Designing a minibinder for SepF

The target is the cell division protein SepF from an Altiarchaeota archaeon, possibly just one domain of it. The site spans an acidic helix, several strands with hydrophobic side chains, and loops near the C-terminus.

Target sequence: MGVKSWLGFEEEEEAVDLEEYLEGIGLHEGEMLDEDKYTYVKSINANSPEVISDAERELKKGNIIILDTEALAQTNRLSLKKLITDLKALENEIDGDMGRISETKILFVPSGFRLLKRKFE

The starting binder has 92 residues, with three strands between two helices.

Starting sequence: MSARERRRRELERRIRQLEMFAEMFRRVLAGEGELPVRAQPGEPREPVDPDSPSPVRTAAGPIEVPSEPQVKRMRRAARRRLARARRELAAL

The two are predicted to dock like this:
Amino acid sequence: MGVKSWLGFEEEEEAVDLEEYLEGIGLHEGEMLDEDKYTYVKSINANSPEVISDAERELKKGNIIILDTEALAQTNRLSLKKLITDLKALENEIDGDMGRISETKILFVPSGFRLLKRKFE
Amino acid sequence: MSARERRRRELERRIRQLEMFAEMFRRVLAGEGELPVRAQPGEPREPVDPDSPSPVRTAAGPIEVPSEPQVKRMRRAARRRLARARRELAAL
């Protein structure tokens, strides 16, 4: 009972997470995505401050960006500082919203959206 | 079309969908993917007048982006449902 009960509880929790996600995007069982209907979250690895142009392009399309800054943090802190400054300027320019979601990852949303920030994930 | 044939097609659609999401979750966890979210833009707003004050921000509402632990859990659930759907299809 113990091990089976524990595994069954964990599987039910995971199933709820998936069901909530699918319901949240309004997708019925068996239904395929209509790409024109959704906004996407896209990952960008910040290897240089020049990624700001990629971030701006995606945000102006209405997409959401997760920017991973670990590479710059390890190799070039001045370039990281410049990137953060440029991201703040971009945030103001597009009337977007951004927030740190981990030590090295920044979530950036376009105009018309607001972040739900969790202090303890 | 027979009931068995309808069930087969239903399972095939479900399998395709689950395969798509399992791969999308895998790519996201690898840091190379993209994931759809429910982003309903706020109420339509008037075009911005460049001669006016800054545009009023619409009340679009918050966006919920799945956390990495949530994506891991969803991927495991998708893979379990995929395995189940494949077994049901083979049993037809």

Every structure and binding outcome here is computed, not measured. Edits always refer to the binder, and each candidate is made from, and compared with, the best design so far.

1. What happens to predicted affinity when R73E and M74L are introduced? It falls. In helix 2, binder R73 forms a salt bridge with target D17, whereas glutamate makes no steady contact, and binder R76 also loses target E14. Leucine keeps methionine's contacts, so the likelier cause is a negative charge facing an acidic helix.

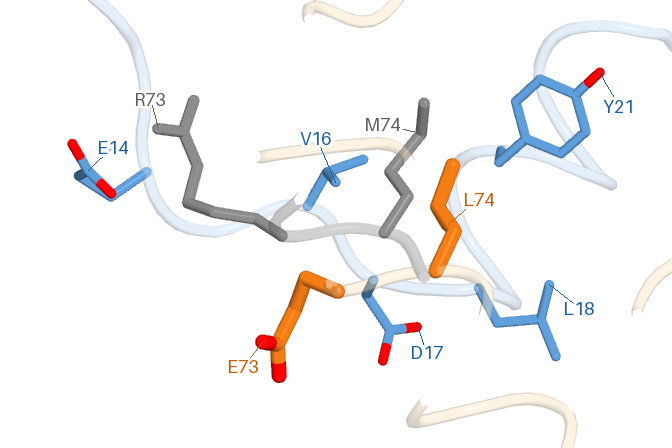
R73E and M74L beside target E14, D17, L18 and Y21, with old side chains gray, new ones orange and target residues blue. Each close-up shows one of several predicted models, with close polar atoms joined by dashes; a bond that most other predictions lack is treated as absent in the text.

2. Is the Q17T, Q40Y, Q70D variant a predicted gain, loss or neutral change? A large loss. No reliable complex emerges. Binder Q17, in helix 1, hydrogen-bonds to the backbone of target H28, G30 and E31, which threonine may be too short to reach. The other positions contribute little contact beforehand, but their edits cannot be cleared.

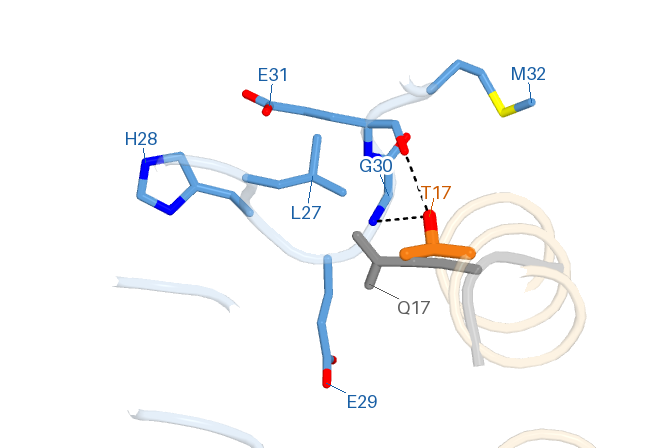
Q17T beside the target loop from L27 to M32.

3. Do G33I and A77Y favour modelled binding or disfavour it? They strongly disfavour it. The binder has no dependable placement. Its loop residue G33 skims target V41 to S43, and its A77, in helix 2, rests against target E14 and L18. Either bulky replacement could crowd the interface.

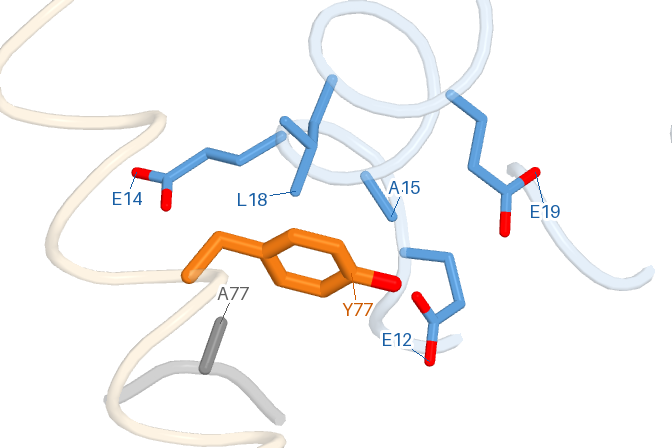
A77Y near target E14, A15 and L18.

4. Will V28F and S67N let the binder engage the target more strongly? Yes, more strongly, by prediction. Binder V28, in helix 1, has no steady contact, but phenylalanine reaches target V41 and S43, and its backbone hydrogen-bonds to S43. Loop position 67 stays unengaged, so the ring covering the target strand is the likelier contributor. Both edits are carried forward.

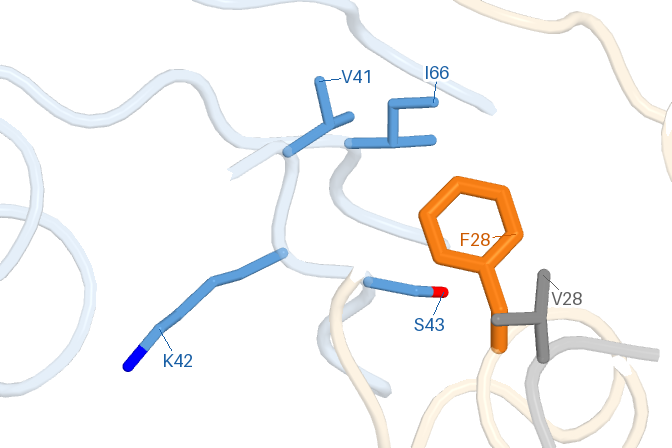
V28F with target V41, S43 and I66.

5. Can F25S, P36E and R81K be regarded as beneficial? No, they are predicted to be very detrimental. No credible pose remains. Binder F25 and R81, one on each helix, touch target L18, while P36 in strand 1 nestles against target L33, Y38 and Y40. Removing a ring and placing charge among hydrophobic groups are both plausible causes.

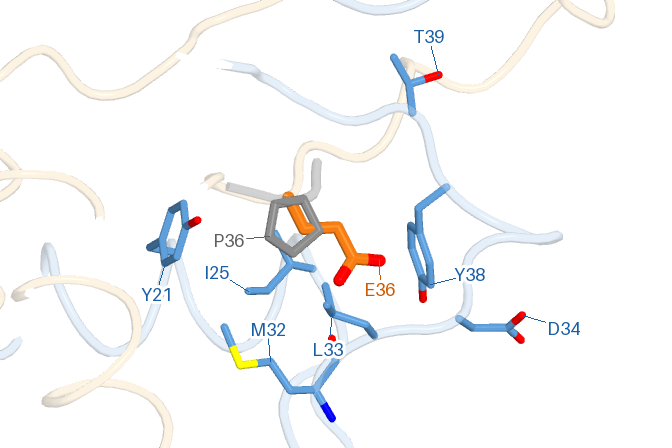
P36E among target Y21, L33 and Y38.

6. Would the P50E, V65I variant bind less well than the best design so far? No, it is expected to bind better. In strand 3, binder V65 touches target V41, and isoleucine also reaches target I64 and L107. Its extra carbon probably fills this hydrophobic patch more fully, while loop position 50 has no steady contact either way. Both edits are kept.

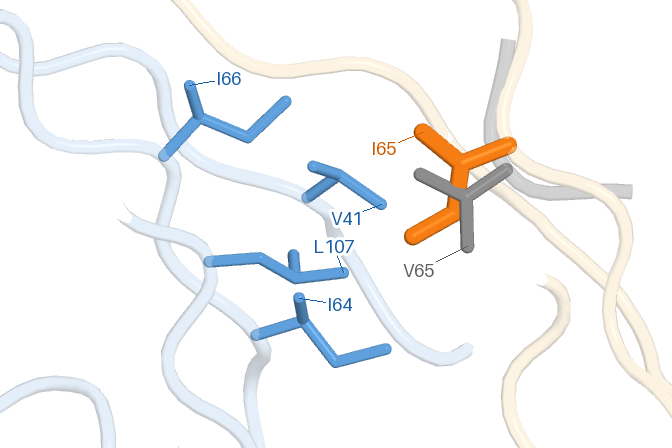
V65I against target V41, I64 and L107.

7. What happens to computed affinity with F21I, G31Q and E50I? It falls. In helix 1, isoleucine keeps binder F21's contacts with target L22 and L27 but loses target Y21 and I25. Binder Q31, in a loop, gains target S43 and D68, while I50 stays unengaged. The pose shifts and backbone hydrogen bonds to target S43 and N45 disappear, which may account for the decline.

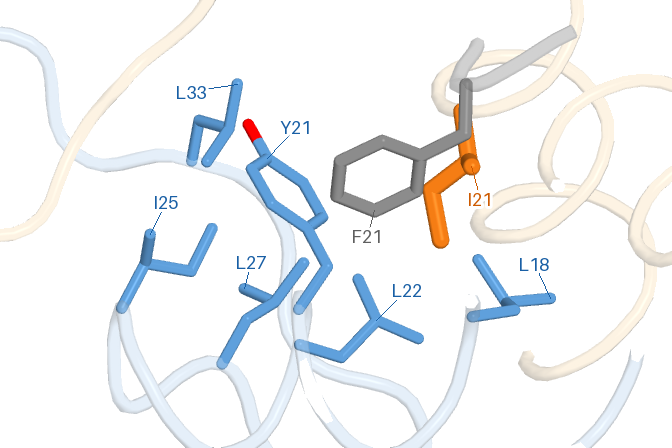
F21I among target Y21, L22, I25 and L27.

8. Is the F21Y, P55V variant a gain, a loss or neutral? Neutral, as modelled. Like isoleucine, the binder's tyrosine loses target Y21 and I25, so that loss alone probably does not explain the previous result. In strand 2, valine preserves proline's backbone pairing and packing with target L116. Neither edit is adopted here.

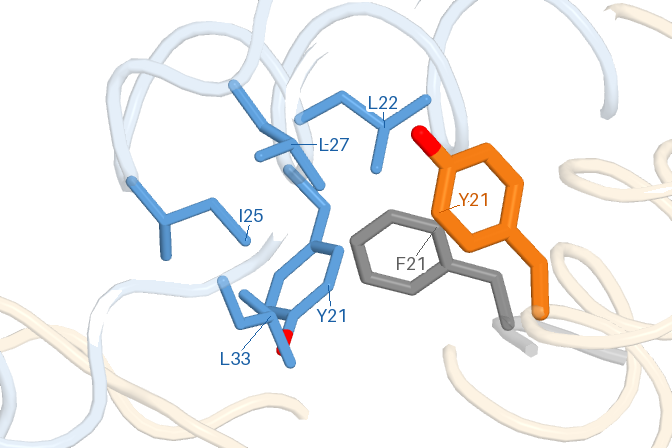
F21Y near target Y21, L22 and L27.

9. Do M20Y and R73K favour predicted binding or disfavour it? Neither, it seems. In helix 1, tyrosine retains methionine's contacts with target M32 and L33 and adds a hydrogen bond to target E35. Lysine gives up the salt bridge to target D17 but keeps one to E13, suggesting that positive charge matters more here than the exact partner. The best design so far stands.

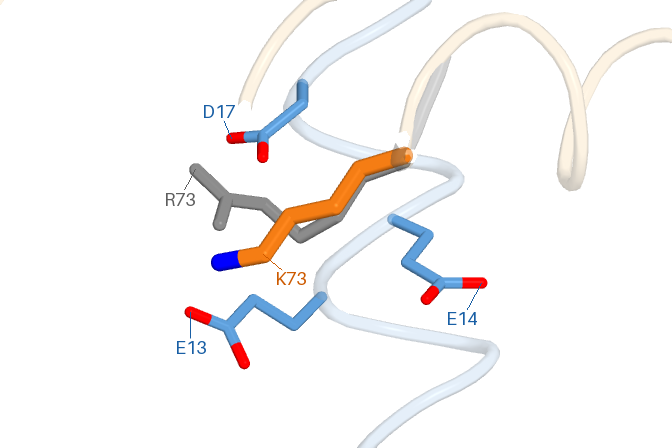
R73K facing target E13, E14 and D17.

10. Will E34D and V56F strengthen engagement? No, it is predicted to be much weaker. Aspartate keeps the contacts of binder E34 in strand 1. In strand 2, binder V56 fits against target V109 and F113, but phenylalanine meets target L115 instead, and backbone bonds to target S43 and N45 vanish. The ring may be too large to let the binder settle.

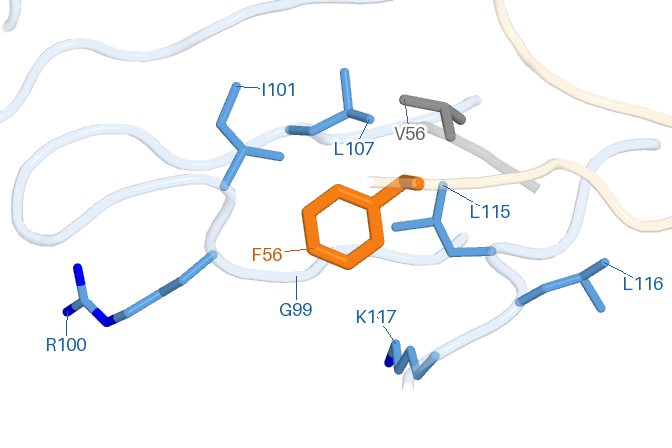
V56F near target L107 and L115, with the old binder laid onto the new pose.

11. Can M20Q, S54Y and M74I be considered beneficial? No, they are inconsequential in the model. Glutamine loses target L33, while tyrosine, in strand 2, lies against target I101 and L107, which serine only grazes. Isoleucine retains methionine's contacts with target D17, L18 and Y21. Gains and losses may cancel, and the candidate is set aside.

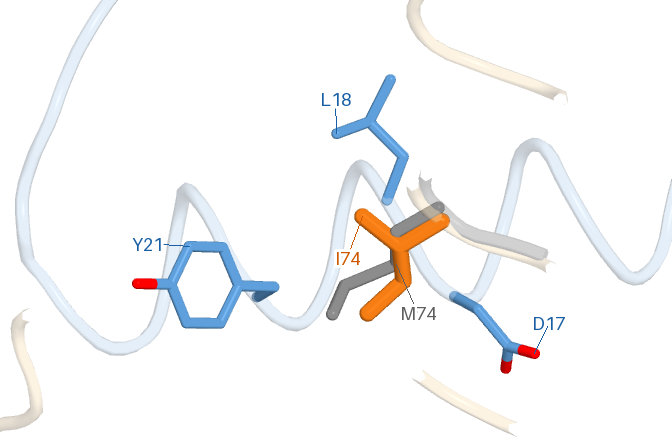
M74I against target D17, L18 and Y21.

12. Would the S54Y, P55V, R57E variant bind less well? No, better binding is predicted. Along strand 2, tyrosine now reaches target I101, L107 and R118, while positions 55 and 57 keep their backbone pairing with target L116 and R114. Glutamate loses arginine's contact with L116 but may better suit this basic stretch. S54Y and P55V each appeared in a neutral candidate, so the gain may come from R57E or from the combination. All three are carried forward.

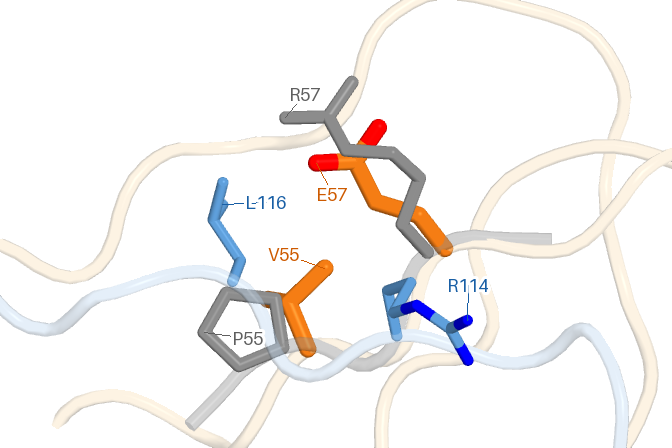
R57E and P55V alongside target R114 and L116.

13. What happens to modelled affinity with L35M and A77K? It holds steady. In strand 1, methionine keeps the backbone pairing with target V41 and adds contact with target Y21. Lysine adds target A15 to alanine's contacts, so position 77 can accommodate a long, flexible side chain. Some contacts with target R118 lapse, and neither edit is kept.

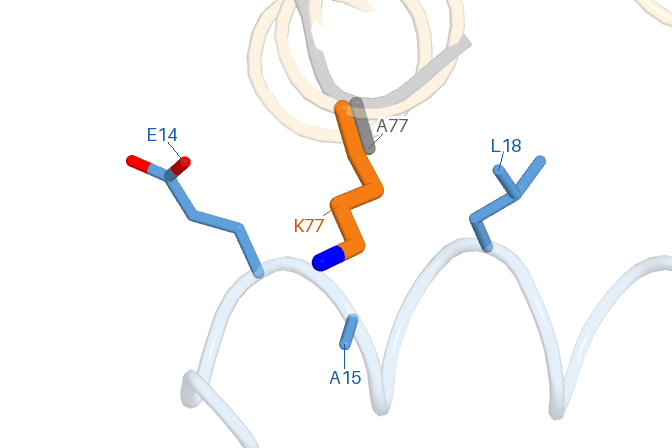
A77K beside target E14, A15 and L18.

14. Is the R45W, V56F variant a predicted gain, loss or neutral change? A large loss. Binder R45, in a loop, only brushes target E20, and tryptophan finds no steady partner. F56 touches target I64, F113 and L115 but loses V109. V56F now features in two large declines with different companions, which points to a poor fit for the ring.

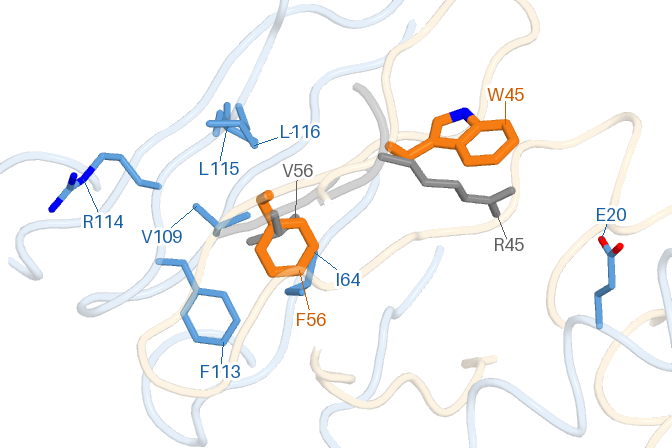
V56F and R45W with target E20, I64, V109, F113 and L115.

15. Do F28K and E46L favour binding or disfavour it? The prediction is that they disfavour it. Lysine hydrogen-bonds to target S43 but abandons the ring's packing against target V41 and S43. Loop position 46 is marginal before and after. Together with V28F, this suggests that position 28 needs a large hydrophobic group.

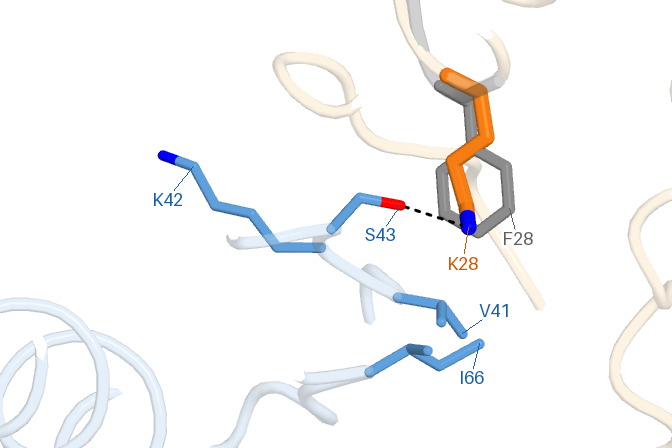
F28K near target V41, S43 and I66.

16. Will T58F and R80H make the binder engage more strongly? No, less strongly, as computed. Loop position 58 touches target F113 with either side chain. In helix 2, binder R80 hydrogen-bonds to the backbone of target E11 and forms a salt bridge with target E14. Histidine, shorter and mostly uncharged, does neither, which probably explains the loss.

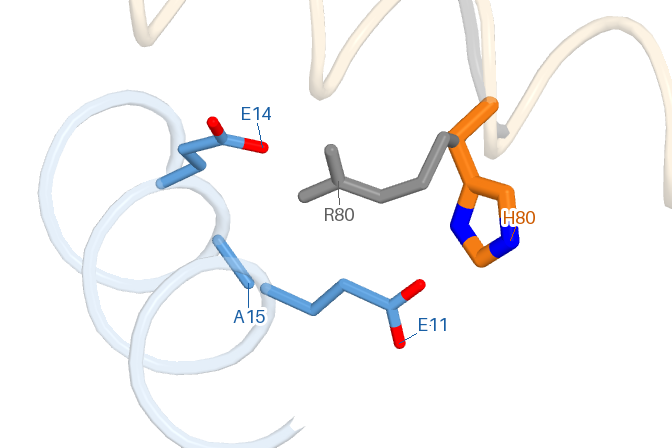
R80H near target E11, E14 and A15.

17. Can I65E and R76H be regarded as beneficial? No, the model finds them highly detrimental. Glutamate scarcely meets the patch of target V41, I64 and L107 that isoleucine covers, and a charge there is probably costly. In helix 2, histidine replaces arginine's salt bridge to target E14 with a hydrogen bond, which may add to the damage.

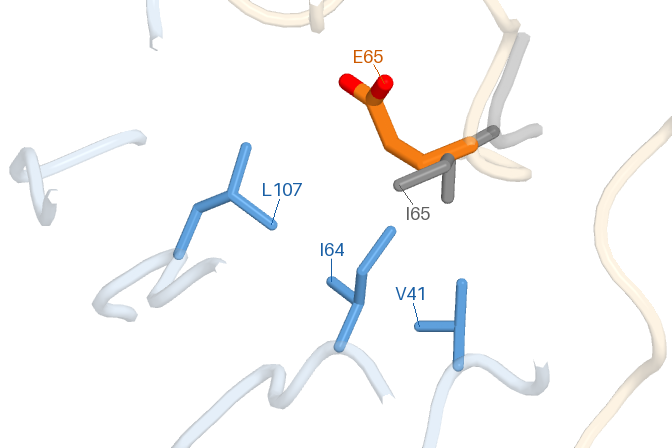
I65E beside target V41, I64 and L107.

18. Would the A30P, R76E variant bind less well? Yes, less well, by prediction. At the end of helix 1, proline preserves the backbone hydrogen bond to target N45. Glutamate loses the salt bridge to target E14 and hardly contacts it, so repulsion between like charges is the more apparent explanation.

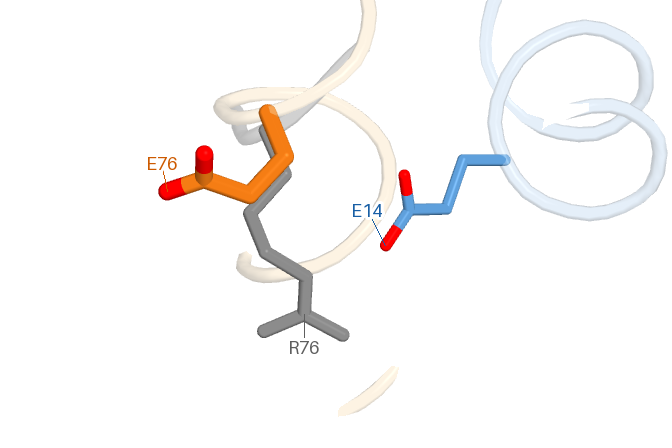
R76E near target E14.

The best design overall is candidate 12, carrying V28F, P50E, S54Y, P55V, R57E, V65I and S67N. It has a confidently modelled interface and is predicted to bind far better than the start.

Final sequence: MSARERRRRELERRIRQLEMFAEMFRRFLAGEGELPVRAQPGEPREPVDEDSPYVVETAAGPIEIPNEPQVKRMRRAARRRLARARRELAAL

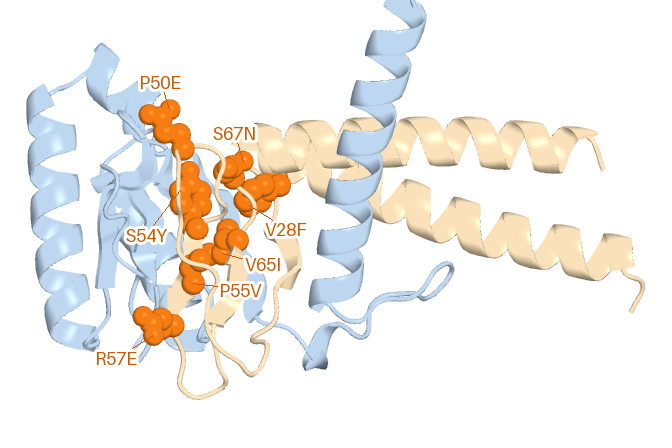
The final complex, with the target pale blue, the binder pale orange and side chains that differ from the start as orange spheres.

Because the edits came in groups, the preferences of individual positions are inferences. Against the target's strands, the predictions favour hydrophobic side chains of well-matched size: phenylalanine at binder position 28, isoleucine at 65 and the smaller valine at 56. They also favour keeping the backbone pairing of binder strand 1 with target T39 and V41, and of strand 2, as Y54, V55, V56 and E57, with the segment around target R114 and L116.

Facing the target's acidic helix, the predictions favour positive charge at binder positions 73, 76 and 80, with a hydrophobic residue at 74. Binder Q17, F25 and P36 are best preserved, as is an aromatic ring at 21, while positions 20, 35 and 74 tolerate some variation. The changes to avoid are glutamate opposite the acidic helix, charge at 28 or 65, phenylalanine at 56, and the pairing of bulky replacements at 33 and 77.